The site on this bacterial acylphosphatase poses a problem of mixed chemistry. Its β-strands and neighboring loops place aliphatic and aromatic side chains beside acids and arginines, so a binder has to cover nonpolar surface without leaving charged groups short of partners or water. The binder is an antibody Fv. All structures and binding effects here are computed estimates, untested by experiment.

Target sequence: MCRLIAIVRGRVQGVGYRMFVLEHAQRLGLTGYVRNLPDGEVEVVAEGREEALQSLLTYLHRGPLGAIVREVETYWSEPTGAFDRFFIAR

Starting Fv: VH: QVQLQESGPGLVKPSQTLSLTCSFSGFSLSKTPVYIGWIRQPSGKGLEWLAHIRNTGGKYYNPSLKSRLTISKDTSKNQVSLKITSVTAADTAVYFCARILLSGAVIDSWGQGTLVTVSS VL: DIQMTQSTSSLSASVGDRVTITCRASQSIDDNLNWYQQKPGKAVKLLIYWADRLQSGVPSRFSGSGSGTDYTLTISSLQQEDFATYFCQQGVTNTITFGQGTKLEIK

This is the structural model for those sequences.
Amino acid sequence: MCRLIAIVRGRVQGVGYRMFVLEHAQRLGLTGYVRNLPDGEVEVVAEGREEALQSLLTYLHRGPLGAIVREVETYWSEPTGAFDRFFIAR
Amino acid sequence: QVQLQESGPGLVKPSQTLSLTCSFSGFSLSKTPVYIGWIRQPSGKGLEWLAHIRNTGGKYYNPSLKSRLTISKDTSKNQVSLKITSVTAADTAVYFCARILLSGAVIDSWGQGTLVTVSS
Amino acid sequence: DIQMTQSTSSLSASVGDRVTITCRASQSIDDNLNWYQQKPGKAVKLLIYWADRLQSGVPSRFSGSGSGTDYTLTISSLQQEDFATYFCQQGVTNTITFGQGTKLEIK
């Protein structure tokens, strides 16, 4: 069990990126959230099995049609157990 | 265990530069996507945000004080510093170091604060 | 700048009371509203984040609500340790602003 925090830069807001992340994270059995940041970035916080998190990271680099992902900044840590599902945070 | 500790001069004369340092532990600025920032409180008054900085270089300043403020980091030492130039009695306050999360600017950890008095 | 207003600067209440503290933003902040507790001699403590999320370790008698410009902090049954000053704070921009604070005192 691991924790991933990803900060995604590029054309990633207003292009369905958060819904794309939600769908893949839920399918992978991950918990956490995805949220738009005021700088135009997207924050993804996810906890689960390392294999599932690596798979999510591949999707984060790709994004949905219409997104342009320039950079994915990643941070790995011990899980907190703070989440019971994966959701879009407002 | 996250801890933040402020270090400052206690007493500063008017027109001088106030320098503050925050030393933190229980996380690393290079391994945690957070801001470290400064908030002050004059005696009996409210909280005023001053500035914050992230490891990747994002810096944000209170617009009303921006010309007098400089925030900087030393990632290897887990330290963040604030300088305030040309201080007056209005800068007398307790100064807090804070950890600020990216989403919603949530301040999840505060230092105990350090009193700085500007007096001749 | 987004101004945060706590119109009540001081509030008196008794142990067991239900207490509501209000906070208004000068424009919509889209639930980017946090609540803090300050007591003399103690570190400032996060209570509620993102308008209605309870911070780990905070008693369930604390709750947050609201949307848009109007937000509230509620203590459902006031305890002796809850007498403190409460601040709201917006985080919707890269600048941070606080409400003026509401001091909760023993009646």

Numbering runs sequentially along each chain, following no antibody scheme. Binder residues are marked VH or VL.

## Round 1

VL Asn94→Tyr replaces a CDR-L3 amide that hydrogen-bonds to target Asp39. The prediction flags a possible affinity gain, and the variant becomes the running best. The tyrosine gives up that bond and lies against target Pro38 and Asp39. Aromatic rings stack well on proline, which may explain the gain.

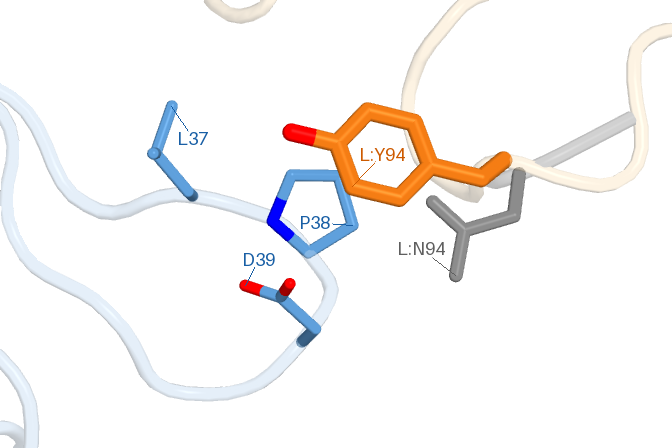
VL Asn94→Tyr, with the old side chain gray, the new one orange, and target Leu37, Pro38 and Asp39 blue. Throughout, dashed lines are the polar contacts of just the one model drawn; the text goes by what most predictions agree on, which may be fewer bonds.

## Round 2

VH Lys31→Ser and Thr32→Gly alter CDR-H1 residues that graze target Tyr75, while VL Val92→Tyr alters one at the edge of target Pro38. Together they leave the Fv a much weaker predicted binder and are dropped. No reliable binding geometry emerges, so contacts cannot explain the loss.

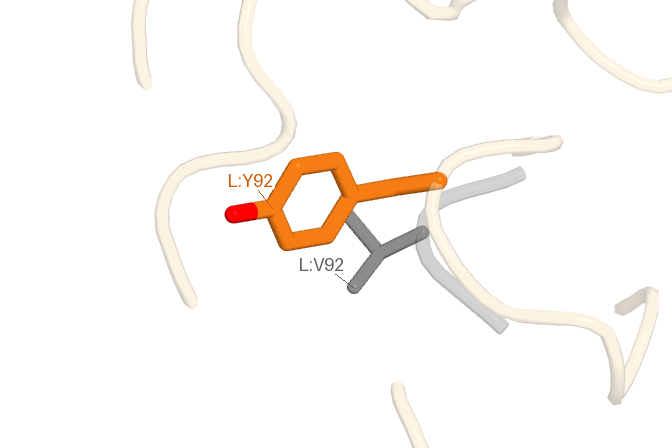
VL Val92→Tyr, with no target residue near enough to draw.

## Round 3

VH Lys31→Ser and Thr32→Gly return beside target Tyr75, now with VH Gly58→Asn, at a CDR-H2 position lacking lasting contact. This binder is a stronger predicted hit than the running best, and all three substitutions carry forward.

The contact changes occur elsewhere. VH Ser103 trades packing for a hydrogen bond with target Arg35, VL Asp31 settles against target Arg90, and VH Arg54 loses its salt bridge to target Glu41. The benefit is probably indirect and cannot be assigned to one substitution.

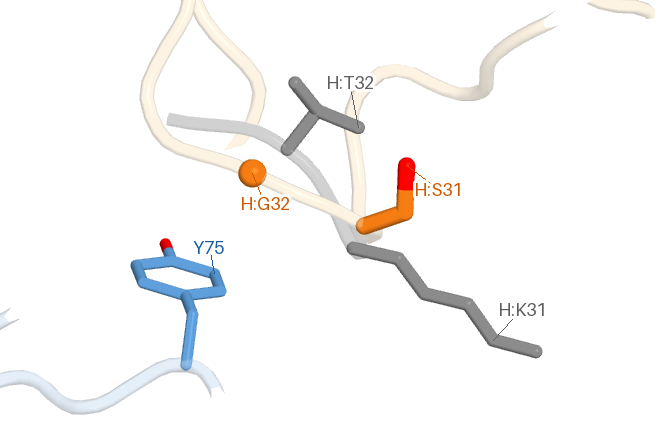
VH Lys31→Ser and Thr32→Gly beside target Tyr75.

## Round 4

VH Ser30→Thr and Gly32→Arg change residues skimming target Tyr75, and VH Tyr60→Asn changes one skimming target Asp39. VL Asp31→Glu lengthens an acid that rests against target Arg90 in a salt bridge. Set against the running best, the variant's modeled binding is inferior, and it is discarded.

The glutamate does not hold target Arg90, and VL Trp50 loses target Ala89, although VH Arg54 regains target Glu41. The ion pair with the target arginine may need the shorter acid, but this round does not isolate that effect.

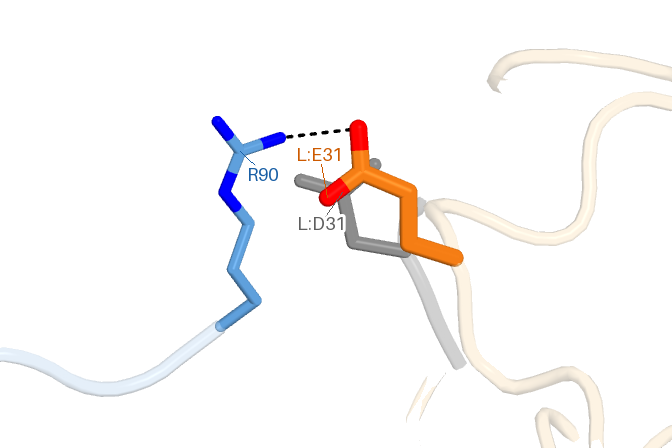
VL Asp31→Glu beside target Arg90.

## Round 5

VH Ala105→Leu enlarges a CDR-H3 residue with no persistent target contact. For this variant, the interface is predicted to bind worse, so alanine stays. The leucine reaches target Pro38 while VL Tyr94 loses it. In this background the two may compete for the proline, at a cost not repaid by new links from VH Tyr35 to target Asp39 and VH Arg54 to target Glu41.

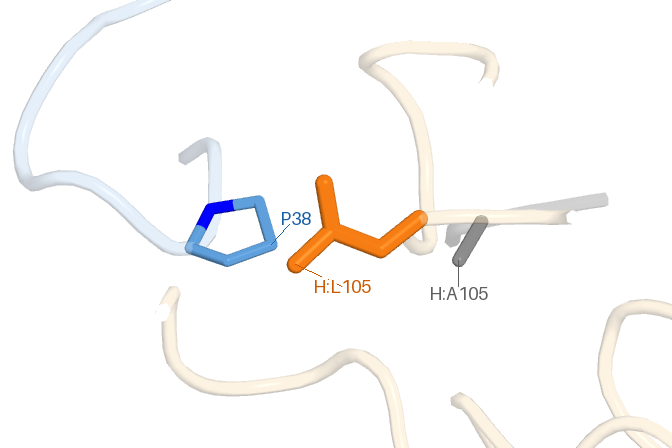
VH Ala105→Leu beside target Pro38.

## Round 6

VH Tyr35→Leu, Lys59→Glu and Ala105→Leu change residues without stable target contacts, and VL Val92→Tyr changes one brushing target Pro38. As for this combination, it is expected to bind more tightly, and it becomes the running best.

None of the new side chains engages the target firmly. VH Asn55 gains a hydrogen bond to target Tyr75, and VH Ser103 loses its bond to target Arg35. The contacts leave the gain largely unexplained, but VH Leu105 and VL Tyr92 both appear in earlier rejected variants, suggesting that context matters.

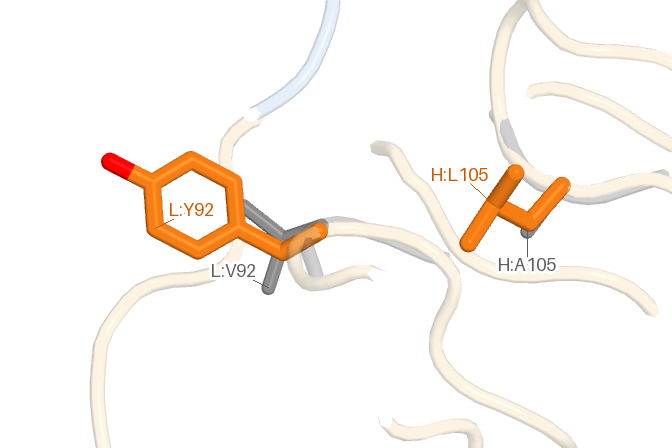
VL Val92→Tyr and VH Ala105→Leu, with no target residue within drawing range.

## Round 7

VH Pro33→Phe replaces a ring seated on target Ile5, Ile7 and Tyr75, and VL Asp31→Tyr removes the partner of target Arg90. VH Thr56→Met and Gly104→Gln alter glancing contacts, the former with target Glu73 and Tyr75, the latter with target Arg35. The flag is a large predicted affinity loss, and the set is dropped. With no dependable pose, crowding and a lost ion pair are only possible causes.

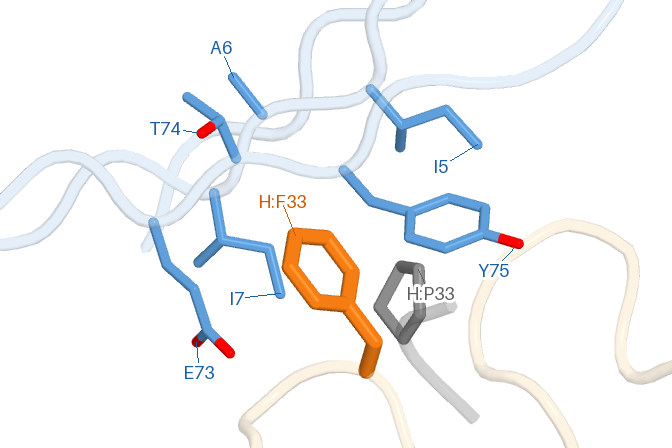
VH Pro33→Phe among target Ile5, Ile7, Glu73 and Tyr75.

## Round 8

VH Gly32→Thr restores the starting residue at a position grazing target Tyr75. It leaves the Fv a stronger predicted binder and is kept. Threonine touches the tyrosine just as lightly, while VH Pro33 loses target Ile7 and VL Asp31 keeps only its salt bridge to target Arg90. These contacts do not explain the gain, though threonine may steady a loop that glycine leaves flexible.

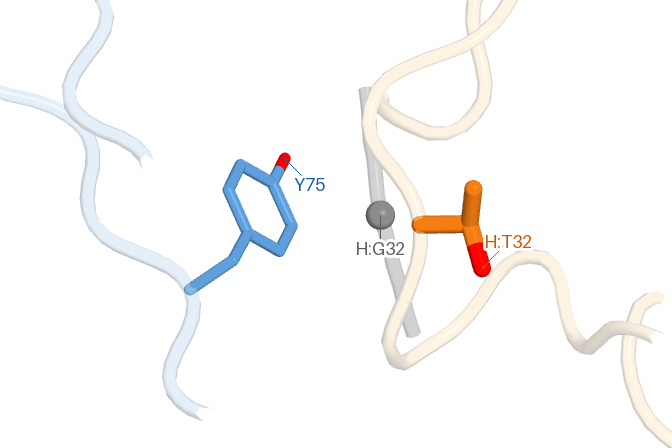
VH Gly32→Thr beside target Tyr75.

## Round 9

VH Leu102→Phe changes the residue covering target Ile7 and Leu37. VL Asp31→Asn neutralizes the partner of target Arg90, and VL Arg53→Met alters a faint contact with target Phe87. VL Tyr94→Ser removes a ring that lies on target Pro38 and Asp39 and now hydrogen-bonds to target Glu41. This binder is a far weaker predicted hit than the running best, which stands.

The phenylalanine keeps the leucine's contacts, but the asparagine meets target Arg90 without a salt bridge and the serine hardly reaches the target. Those losses plausibly outweigh new polar links from CDR-H2 to target Asp39 and Glu41.

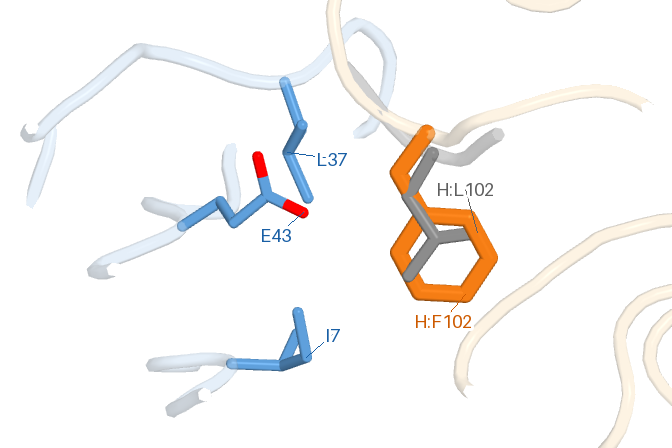
VH Leu102→Phe near target Ile7, Leu37 and Glu43.

## Round 10

VL Trp50→Asp replaces the CDR-L2 indole spread across target Tyr33, Arg35 and Ala89. Compared with the running best, computed binding is far inferior, and tryptophan stays. The aspartate forms a salt bridge with target Arg35, but the packing disappears, along with hydrogen bonds from VL Asn32 to target Arg35 and VH Ser103 to target Glu43. A complementary charge apparently cannot replace broad aromatic coverage here.

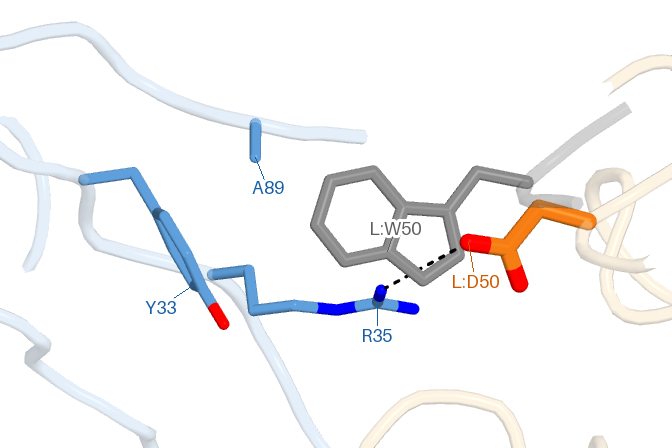
VL Trp50→Asp near target Tyr33, Arg35 and Ala89.

## Round 11

VH Ser103→Lys removes a hydrogen bond to target Glu43, and VH Leu105→Phe enlarges a residue now resting on target Pro38. VH Ser30→Lys lies at the fringe of target Tyr75, and VL Asp30→Asn at that of target Arg35 and Arg90. The resulting interface is predicted to bind far worse, and nothing is retained. The Fv finds no convincing placement; added CDR-H3 bulk may contribute, but the cause is unresolved.

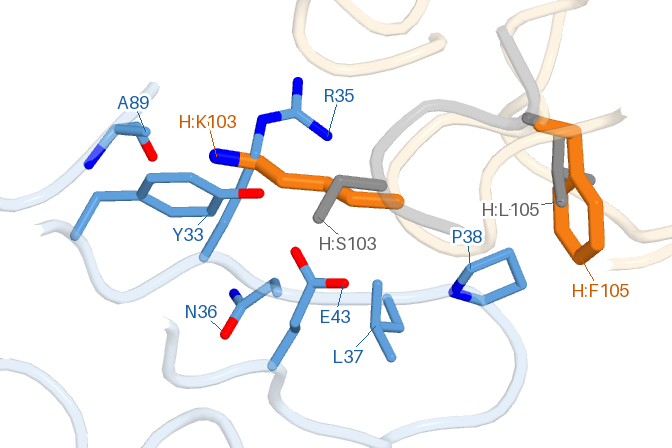
VH Ser103→Lys and Leu105→Phe, laid onto the earlier design's pose near target Arg35, Pro38 and Glu43.

## Round 12

VH Pro33→Tyr changes the contact with target Ile5 and Tyr75, and VH Thr56→Arg a light touch on target Glu73 and Tyr75. VL Trp50→Tyr shrinks the ring over target Tyr33, Arg35 and Ala89. As for this trio, it is expected to bind much more loosely and is set aside. The pose is too uncertain to interpret, though disturbing both nonpolar patches is a plausible cause.

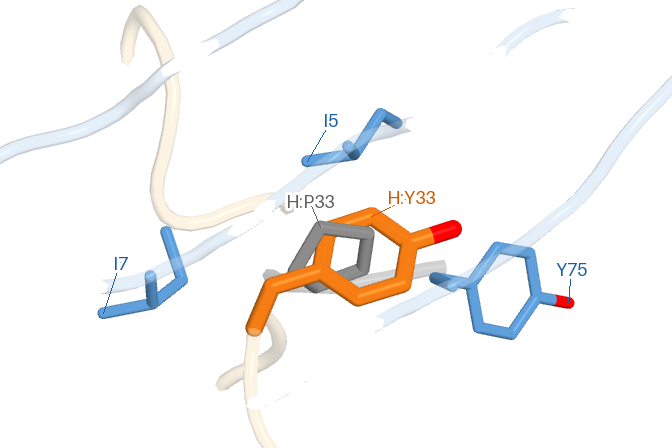
VH Pro33→Tyr near target Ile5, Ile7 and Tyr75.

## Round 13

VH Asn55→Trp replaces the CDR-H2 amide bonded to target Tyr75. The prediction flags a large affinity loss, so asparagine stays. The indole lies on target Ile5 and Tyr75, VH Pro33 loses both, and the pose shifts, with VH Arg54 switching from target Glu73 to Glu41. The large ring seems to displace a neighbor from surface already covered.

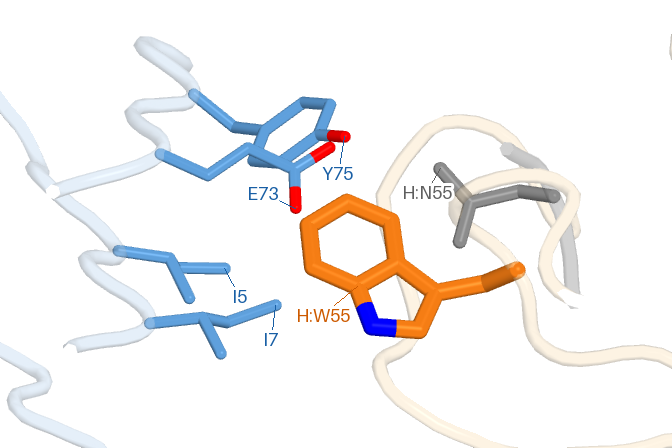
VH Asn55→Trp near target Ile5, Ile7, Glu73 and Tyr75.

## Round 14

VH Gly104→Gln, this time alone, adds a side chain where CDR-H3 skims target Arg35. It leaves the Fv a much weaker predicted binder and is rejected. No trustworthy complex results. The loop may need glycine's small size or unusual backbone angles, and this substitution could suffice to explain round 7.

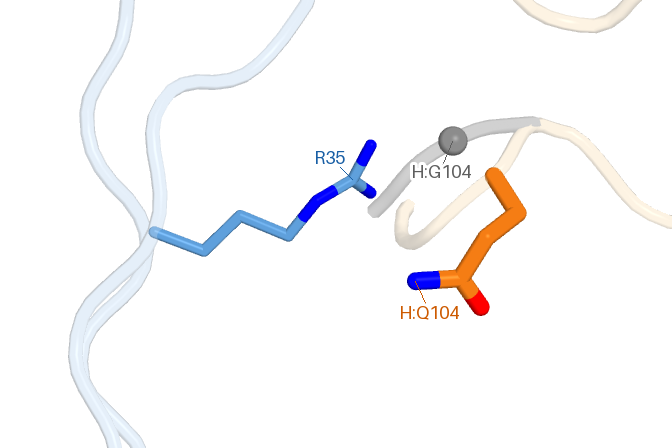
VH Gly104→Gln beside target Arg35.

## Round 15

VH Ser103→Thr alters the partner of target Glu43. VH Leu105→Ile and VL Gly91→Ala alter close and faint contacts, respectively, with target Pro38. VL Tyr94→Leu removes the phenol engaging target Pro38, Asp39 and Glu41. This binder is a far weaker predicted hit than the running best and is dropped. Its placement is unresolved, so β-branching in CDR-H3 and loss of the phenol remain untested explanations.

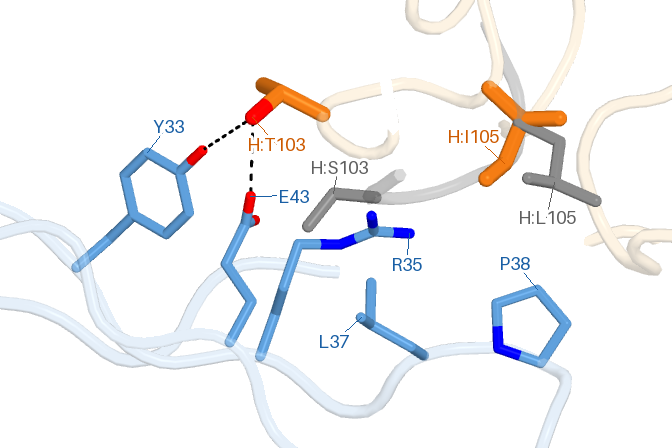
VH Ser103→Thr and Leu105→Ile near target Arg35, Leu37, Pro38 and Glu43.

## Round 16

VH Leu102→Phe, Ser103→Arg and Leu105→Val rework the CDR-H3 contacts with target Ile7, Leu37, Glu43 and Pro38. Set against the running best, modeled binding is about the same, and the running best is retained.

Phenylalanine and valine preserve the nonpolar contacts, while arginine lies against target Arg35 despite their like charges. The pose shifts: VH Thr56 gains target Glu71 and Glu73, VH Asn55 and VL Asn32 lose their hydrogen bonds, and VL Trp50 leaves target Tyr33. Gains and losses may roughly cancel.

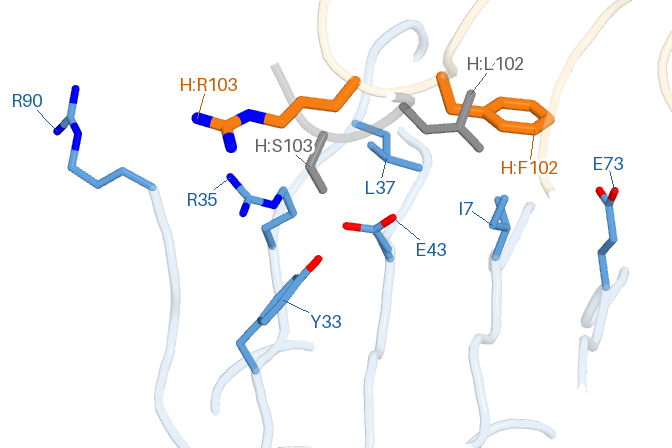
VH Leu102→Phe and Ser103→Arg near target Ile7, Arg35, Leu37 and Glu43.

## Round 17

VH Ser31→Val changes a residue grazing target Tyr75, VH Arg54→Lys the salt-bridge partner of target Glu73, and VL Asn32→Ser the amide bonded to target Arg35. For this variant, the interface is predicted to bind far worse, and it is discarded. No credible pose is available, but lysine and serine may lack the reach or geometry of the groups they replace.

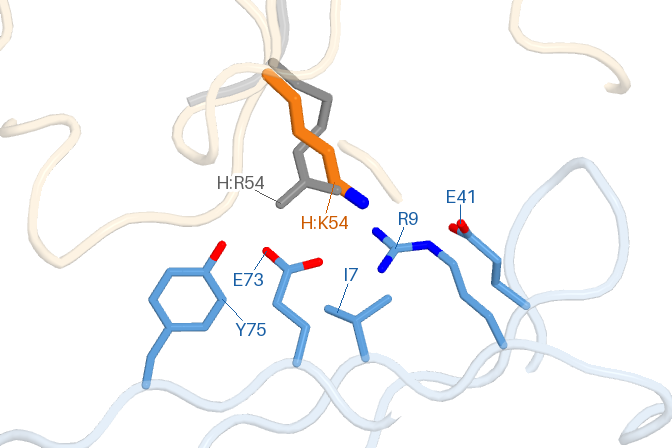
VH Arg54→Lys near target Arg9, Glu41 and Glu73.

## What the predictions favor

The overall best is the round 8 design, with a confidently modeled interface and far better predicted binding than the start. It carries VH Lys31→Ser, Tyr35→Leu, Gly58→Asn, Lys59→Glu and Ala105→Leu, plus VL Val92→Tyr and Asn94→Tyr.

Final Fv: VH: QVQLQESGPGLVKPSQTLSLTCSFSGFSLSSTPVLIGWIRQPSGKGLEWLAHIRNTGNEYYNPSLKSRLTISKDTSKNQVSLKITSVTAADTAVYFCARILLSGLVIDSWGQGTLVTVSS VL: DIQMTQSTSSLSASVGDRVTITCRASQSIDDNLNWYQQKPGKAVKLLIYWADRLQSGVPSRFSGSGSGTDYTLTISSLQQEDFATYFCQQGYTYTITFGQGTKLEIK

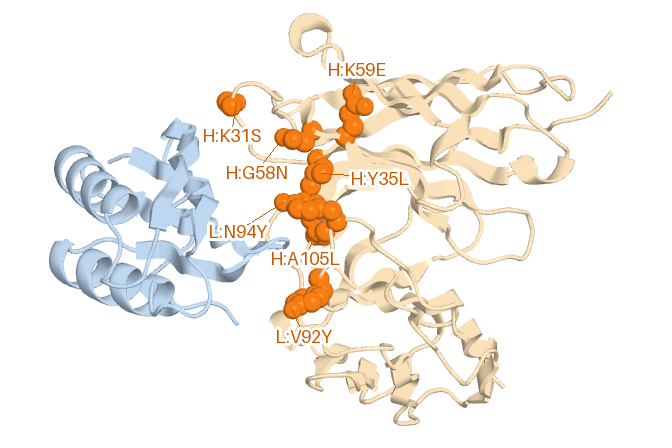
The final complex, with the target pale blue, the binder pale orange and side chains that differ from the start as orange spheres.

The predictions favor aromatic coverage from VL Trp50 over target Tyr33, Arg35 and Ala89, and from VL Tyr94 over target Pro38 and Asp39. Single substitutions also support VH Asn55 over tryptophan, VH Gly104 over glutamine and VH Thr32 over glycine.

Other preferences are less certain. VH Pro33 provides compact packing on target Ile5 and Tyr75. VH 102 suits a hydrophobic side chain over target Ile7 and Leu37, as does VH 105 near target Pro38, depending on its neighbors. Around these, the favored design pairs VH Arg54 with target Glu73, VH Ser103 with target Glu43, VL Asp31 with target Arg90, and VL Asn32 with target Arg35.

The models disfavor trading aromatic packing for charge and adding large rings where target Ile5 and Tyr75 are already covered. They also caution against judging a design by a new salt bridge, since the one from VH Arg54 to target Glu41 repeatedly returns without any predicted gain.